The binder covered a patch of helices and loops on an ABC transporter from Actinomycetes, possibly a single domain of the protein. Leucine, methionine and tryptophan side chains gave this surface an oily character, with arginines and aspartates around them. Every structure and binding outcome described here was computed, and nothing was measured.

Target sequence: MNPGLRATGLRKAYRDLVVFDDLELDVPGGGILALTGSNGTGKSTLLECLAGAAPLDAGVIEVGGERSEPSSARHWRAVFGILDDFTWLPDLTVADHLMLMAPGPAPAEVEAALDAFGVAALGRRMPDSLSSGQRRRAALAAARVRPWRVLLLDEPEQHLDAAGVRTLADELTALATPDRCVVLASHSGALVDRLDCAVLDLTPDRA

Starting minibinder, 70 residues: RISGAEIVRRLLALDLERVLLIEVRPDSAEFKILDREGNIFTLRLPRPDSPEGRREFERKIEELRRKYGR

In silico complex, binder last:
């Protein structure tokens, strides 16, 4: 129905190592796609390329039915990657980081986003005072305040307990409205099962 | 150091749409910023609060204020 993210002919290689070649994906609006495969199969590299954080060697990306150059302003506006922990300013609160990402003054929206991920009390804390799980939840909360059409997540379940994984799955399902889509790399069967989403296995035939 | 709270206060006072990315460097912070016309630009702000660093910081903020001030 609504177009989401389509990619055709994607290629990325580092010198002699081909990470992926002629890779295709098609995630409709409202869709969620899980990238699976063991570590080293190119999941993170693919997400970085889709986000525009690393260059592709070949291929075309379309967002919302329109060709989207990963280096362009249009792409960076539409595509939001939570691919590792944010680069956090250590002397800026969690809430102020999220405030910078919102399209206008949004303190209530920031508080609600932190609350949705169970970290409302941490908004005035500095990121280096948080546990890895608390930082992960705070980073994920950005998906509720930063506008996007395509959300990219690299192992978003990392450092979450079982209840956190259920919260994450339910939040992603709600965030994937008909005008949006989500692509995530995951090792969590529980997360993927709860999302009940399409899967793309990146395991290569041979090395 | 020029504090993160001061940087945020100065940026939020401007008519910009949002910050897309922050990169922390040893002596600076770099911001990829979206303006309301859909343009993206990179802003690097010094972090040392030395006379030279503060002068550069204030100059960059004033240039942005002239273009994006309310």
């Amino acid at each position: 129905m609504n177009p989401g993210l389509r990619a055709t002919g994607l290629r990325k290689a580092y010198r002699d190592l081909v990470v992926f070649d002629d890779l295709e994906l098609d995630v409709p609006g409202g869709g969620i796609l899980a990238l699976t495969g063991s570590n080293g199969t190119g999941k993170s590299t693919l997400l970085e390329c889709l986000a525009g954080a690393a260059p592709l060697d070949a291929g075309v990306i379309e967002v919302g039915g329109e060709r989207s150059e990963p280096s362009s302003a249009r792409h960076w506006r539409a595509v939001f990657g939570i691919l590792d922990d944010f680069t956090w300013l250590p002397d800026l609160t969690v809430a102020d980081h999220l405030m910078l990402m919102a399209p206008g003054p949004a303190p209530a929206e920031v508080e609600a986003a932190l609350d949705a991920f169970g970290v409302a009390a941490l908004g005035r804390r500095m990121p280096d005072s948080l546990s890895s799980g608390q930082r992960r939840r705070a980073a994920l909360a950005a998906a509720r305040v930063r506008p996007w059409r395509v959300l990219l997540l690299d192992e978003p379940e990392q450092h979450l307990d079982a209840a956190g994984v259920r919260t994450l799955a339910d939040e992603l399902t709600a965030l994937a409205t008909p005008d949006r889509c989500v692509v995530l790399a995951s090792h969590s069967g529980a997360l993927v099962d709860r999302l009940d989403c399409a899967v793309l296995d990146l395991t290569p035939d041979r090395a | 150091r020029i504090s993160g709270a001061e940087i945020v206060r100065r940026l939020l006072a401007l008519d910009l749409e949002r910050v897309l990315l922050i990169e922390v460097r040893p002596d600076s912070a770099e911001f990829k910023i979206l303006d309301r016309e859909g343009n993206i630009f990179t802003l690097r702000l010094p972090r040392p609060d030395s006379p030279e660093g503060r002068r550069e910081f204030e100059r960059k903020i004033e240039e942005l204020r002239r273009k994006y001030g309310r």

The binder's first helix lay against target Leu92, Asp96 and Leu100. In its first strand, Val19 formed a backbone hydrogen bond with target Leu100, while binder Arg47 made a salt bridge to target Asp91. Each candidate was built from and compared with the best design so far, called the parent. Mutations always refer to the binder.

Candidate 1, Val8Ile with Leu12Ile, was predicted to impair binding severely. In the parent's first helix, Val8 rested on target Leu92, Asp96 and Leu100, and Leu12 grazed Met99 and Leu100. The variant could not be placed reliably on the target, so even these conservative swaps may have spoiled the helix's fit, though neither was tested alone.

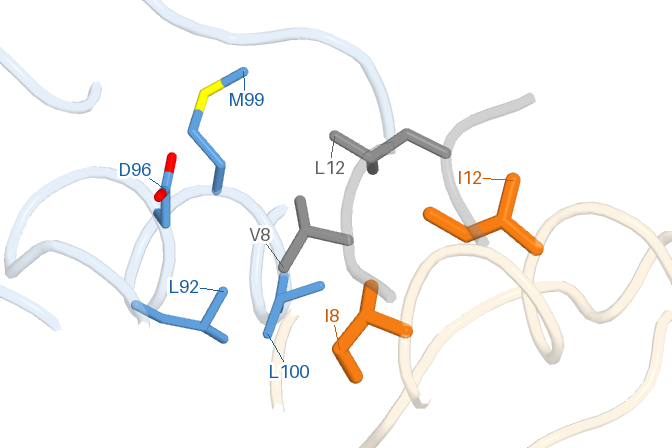
Val8Ile and Leu12Ile near target Leu92, Asp96, Met99 and Leu100, with old side chains in gray, new ones in orange and target residues in blue. Dashes in these pictures mark polar contacts in a single prediction; only those that persist from model to model count as bonds in the text.

Candidate 2 combined Glu17Arg and Leu20Tyr in the first strand, and was predicted to impair binding greatly. Glu17 had lain against target Pro103, and Leu20 had brushed Trp76 and Arg146. No dependable complex emerged. Added positive charge near the target's arginines and the bulk of tyrosine were both plausible causes.

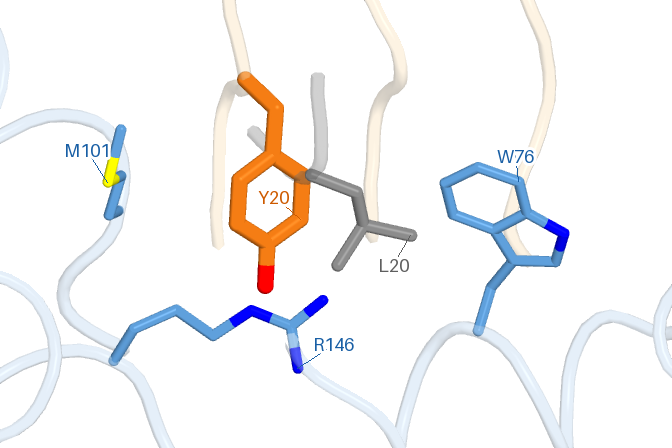
Leu20Tyr, overlaid on the parent's pose, with target Trp76, Met101 and Arg146.

With Ala5Leu and Glu17Leu, candidate 3 was also predicted to impair binding sharply. Helical Ala5 had only skimmed target Asp91 and Leu92, while Glu17 had touched Pro103. The binder's position became uncertain, leaving no contacts to show whether crowding at the helix or loss of the acid mattered more.

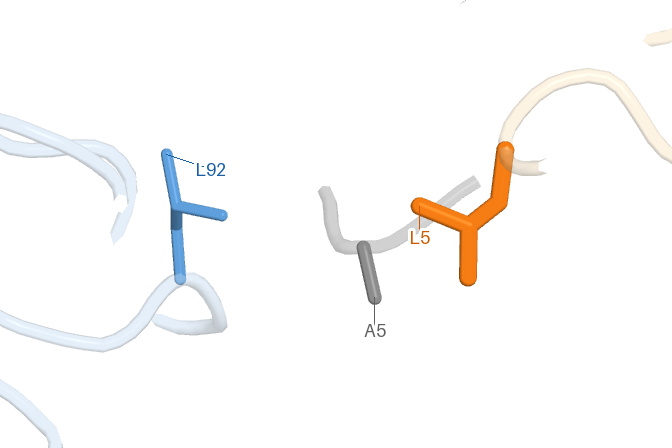
Ala5Leu, overlaid on the parent's pose, beside target Leu92.

Candidate 4 carried Arg18Phe and Ala29Val, which were predicted to improve binding. Arg18, in the first strand, had hydrogen-bonded to the backbone of target Arg77 but sat close to the like charge of Arg146. Phe18 instead lay against Met101, Pro103, Arg146 and Pro147. In the second strand, Val29 settled onto target Leu89, which alanine had scarcely reached, and binder Glu17 gained a salt bridge to Arg77. Reduced repulsion and added hydrophobic contact could both have helped. This became the parent.

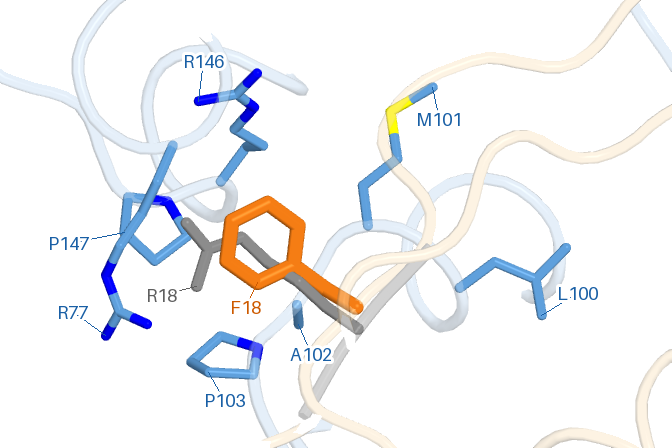
Arg18Phe among target Arg77, Met101, Pro103, Arg146 and Pro147.

Glu17Gln and Ile22Gln, in candidate 5, were predicted to impair binding heavily. The first removed the charge that paired with target Arg77. The second put a polar group in the first strand where isoleucine had lightly touched target Thr87, His97 and Leu100. Either might explain why no trustworthy binding mode was found.

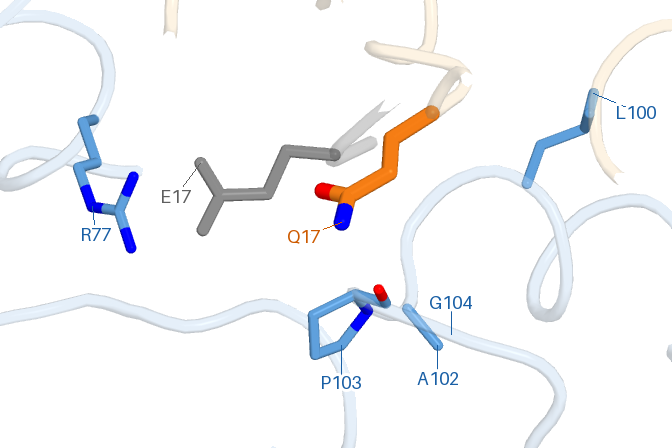
Glu17Gln, overlaid on the parent's pose, near target Arg77, Leu100 and Pro103.

Candidate 6 paired Glu17Lys with Arg47Leu, and a large impairment of binding was predicted. Lysine reversed the charge facing target Arg77. Loop residue Arg47 only grazed target Leu89 and Pro90 in this parent, but leucine ruled out its earlier salt bridge to Asp91. Again the complex could not be modelled with confidence.

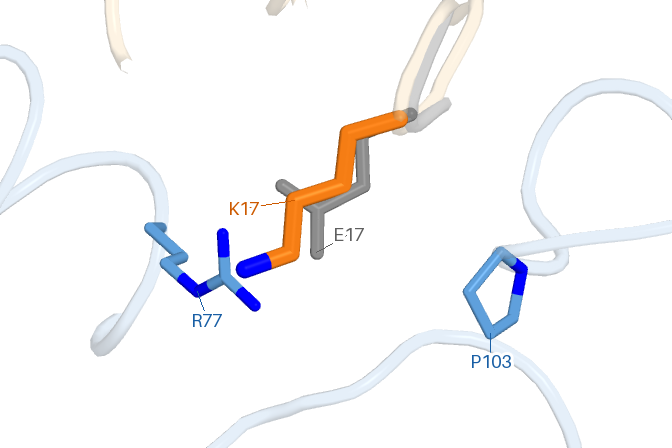
Glu17Lys, overlaid on the parent's pose, with target Arg77 and Pro103.

Candidate 7, Ser3Lys plus Val19Leu, was predicted to impair binding. Lys3, just before the first helix, made as little contact with target Asp91 as serine had. Leu19 kept the backbone hydrogen bond to target Leu100 and also reached Met101. These contacts did not explain the setback, although valine generally suits a strand better than leucine does.

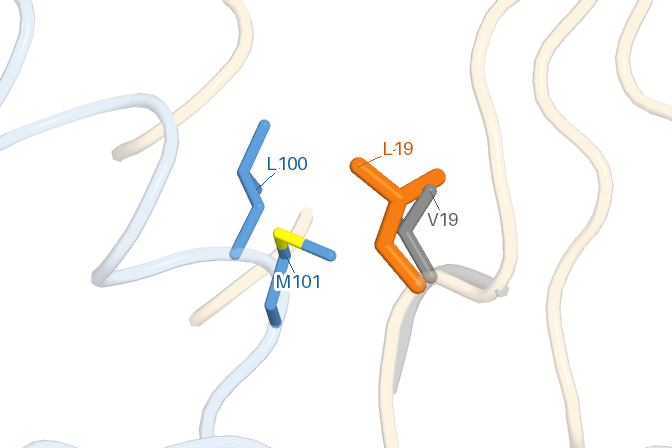
Val19Leu against target Leu100 and Met101.

For candidate 8, Val8Leu and Phe18Ser were predicted to improve binding. Leu8 touched the same target residues as valine. Ser18 gave up much of the ring's packing but kept target Pro147 and hydrogen-bonded to the backbone of Met101. Binder Leu20 now lay against target Arg77 and Arg146, with a backbone hydrogen bond to the latter, while Glu17 lost its salt bridge. The small serine may have let the strand seat differently, though its share of the gain was not isolated. Both mutations were carried forward.

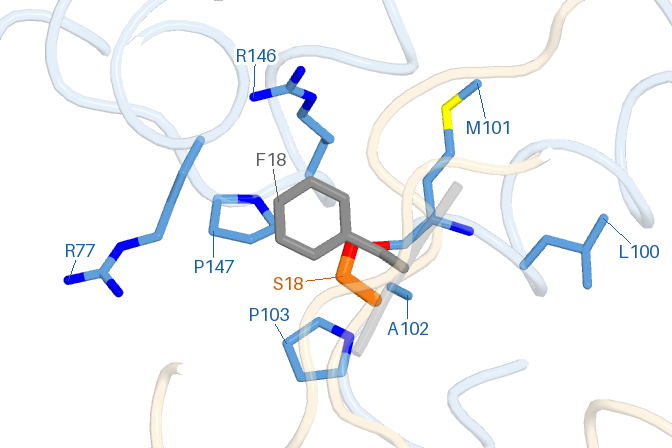
Phe18Ser among target Arg77, Met101, Arg146 and Pro147.

Candidate 9 introduced Leu20Phe and Gly38Arg and was predicted to impair binding drastically. Phe20 turned to target Trp76, Phe86 and Met101, abandoning leucine's contacts with Arg77, Arg146 and Pro147. In the third strand, Gly38 had made a backbone hydrogen bond to target Arg77, whereas Arg38 brought positive charge close to Arg74 and Arg77. Repulsion and a displaced first strand were both reasonable suspects.

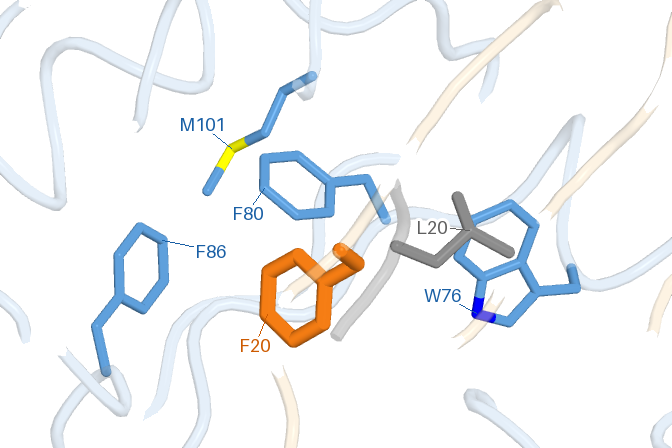
Leu20Phe, with the parent overlaid on the new pose, near target Trp76, Phe80, Phe86 and Met101.

Leu8Tyr and Ile40Trp, in candidate 10, were predicted to leave binding about the same. Tyr8 kept leucine's contacts, reached target Met99 and hydrogen-bonded to Asp96. In the third strand, Trp40 kept target Ala73 but lost Arg77. Gains and losses may have cancelled, and the parent stayed.

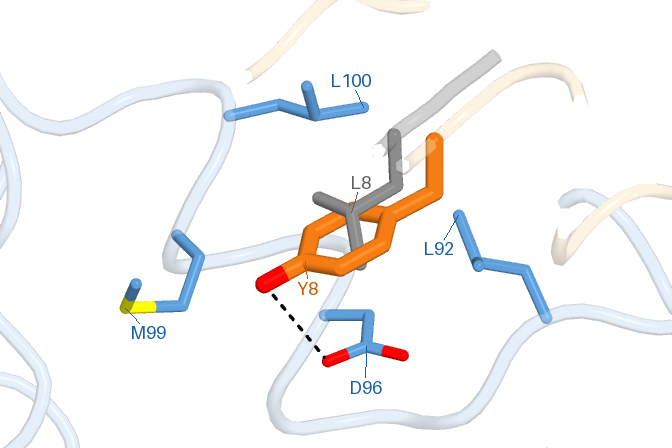
Leu8Tyr with target Leu92, Asp96, Met99 and Leu100.

Candidate 11 changed only Leu20Pro, which was predicted to impair binding. Proline touched target Trp76, but leucine's packing and its backbone hydrogen bond to Arg146 disappeared, as did binder Ser18's bond to Met101. Proline lacks an amide hydrogen and constrains the backbone, so it probably distorted this strand. A restored salt bridge from Glu17 to target Arg77 did not compensate.

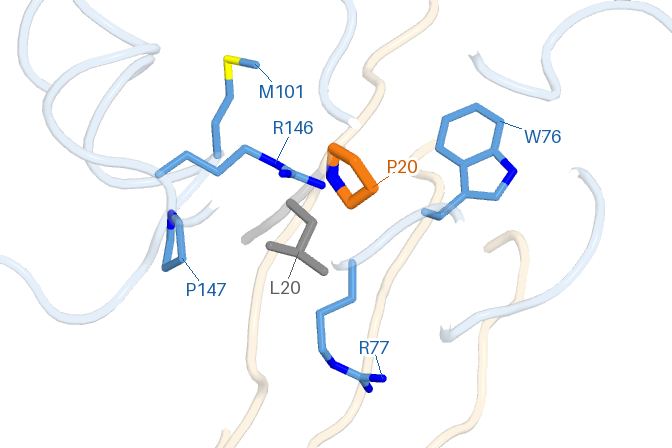
Leu20Pro near target Trp76, Arg77, Met101, Arg146 and Pro147.

In candidate 12, Phe31His and Arg47Tyr were predicted to impair binding substantially. Phe31, in the second strand, had just reached target Leu100, while histidine made no lasting contact. Tyr47 lay along target Leu89, Pro90 and Asp91, replacing the salt bridge to Asp91 with a hydrogen bond. Binder Leu20 also lost its bond to Arg146. The lost charge pair or disturbed packing within the binder may have been responsible.

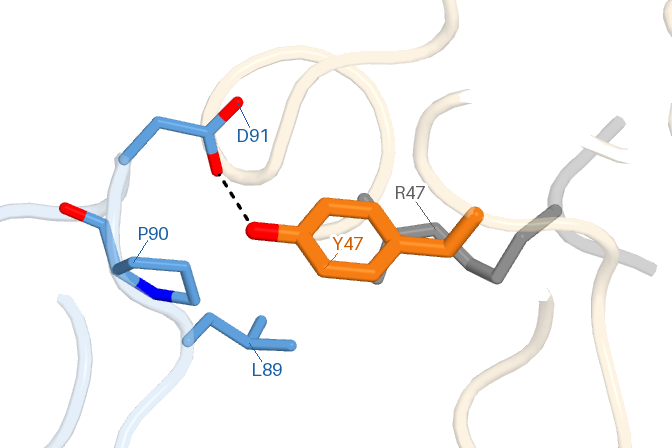
Arg47Tyr beside target Leu89, Pro90 and Asp91.

Candidate 13, with Leu21Ile and Arg36Trp, was predicted to impair binding. Ile21, in the first strand, kept leucine's contact with target Trp76, and loop residue Trp36 rested on Pro103, which arginine had only skimmed. Neither local change explained the result, but binder Arg47 lost its salt bridge to target Asp91.

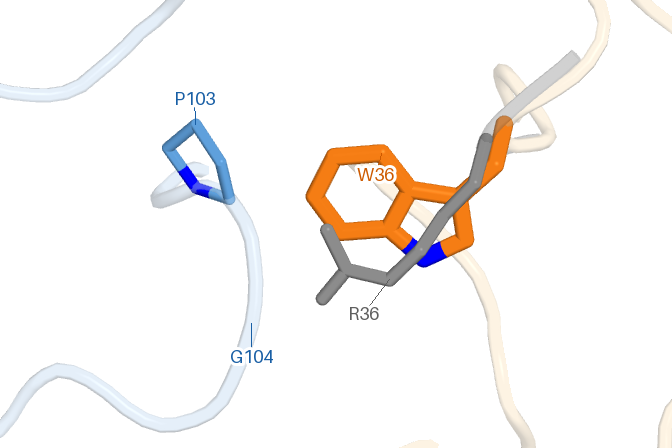
Arg36Trp next to target Pro103 and Gly104.

Leu11Ala and Glu23Met made up candidate 14, predicted to impair binding severely. Helical Leu11 had pressed against target Leu100, a contact alanine lost, while position 23 in the first strand had no stable target contact either way. The binder shifted, pulling Leu8 off target Leu92 and Asp96 and breaking Ser18's bond to Met101. This suggested that Leu11 braced the helix, although an effect of Met23 could not be excluded.

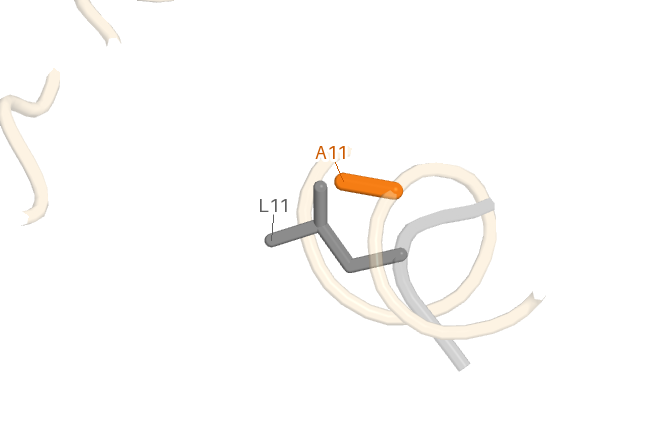
Leu11Ala, with the parent overlaid on the new pose and no target residue close enough to be drawn.

Candidate 15 carried Leu8Ala alone and was predicted to improve binding. Alanine kept target Leu92 and Leu100 but no longer touched Asp96, and binder Leu12 gained packing on Leu100. Tyrosine had been accommodated here, so space was probably not a strict limit. More likely, alanine favored the helix, let it seat well and kept hydrophobic bulk off the aspartate. This mutation was kept.

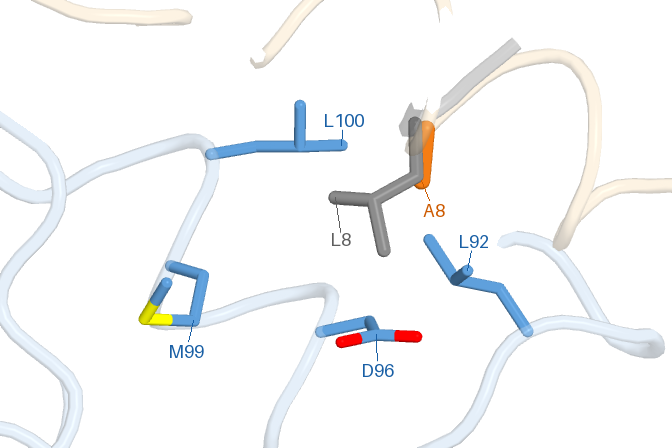
Leu8Ala with target Leu92, Asp96, Met99 and Leu100.

Candidate 15 was the best design overall. It differed from the start by Val8Ala, Arg18Ser and Ala29Val, had a confidently modelled interface, and was predicted to improve binding greatly over the starting design.

Final sequence: RISGAEIARRLLALDLESVLLIEVRPDSVEFKILDREGNIFTLRLPRPDSPEGRREFERKIEELRRKYGR

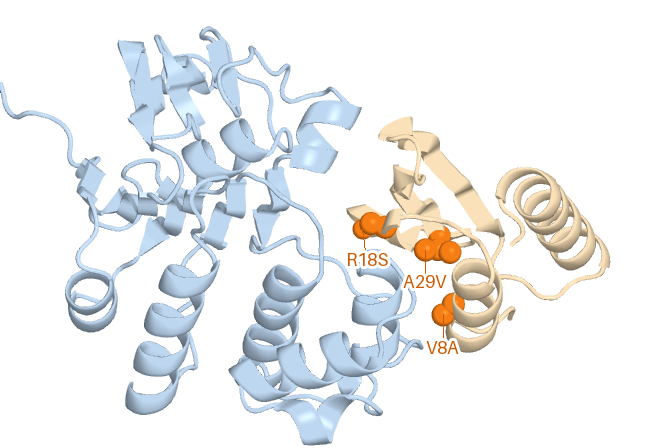
The final complex, with the target in pale blue, the binder in pale orange and side chains that differ from the start as orange spheres.

For this target, the predictions favored a hydrophobic cover around Leu92, Met99 and Leu100, supplied by a small binder Ala8 and larger Leu11 and Leu12. They also favored a hydrogen-bonded first strand, with small, polar Ser18 at target Met101, Val19 at Leu100, and Leu20 at Arg146. Binder Val24 and Val29 covered target Leu89, Leu34 and Ile40 lay against Arg77, and Arg47 paired with Asp91. Binder Glu17 looked worth keeping, since every replacement lost a reliable pose, but each came with another mutation, and its salt bridge was absent from the best design.

The predictions argued against proline at binder position 20. Less certainly, because the mutations came in pairs, they disfavored aromatic rings there, positive charge near the target's arginines, shrinking Leu11 and replacing Arg47. Extra contacts from larger side chains were no guarantee of better predicted binding.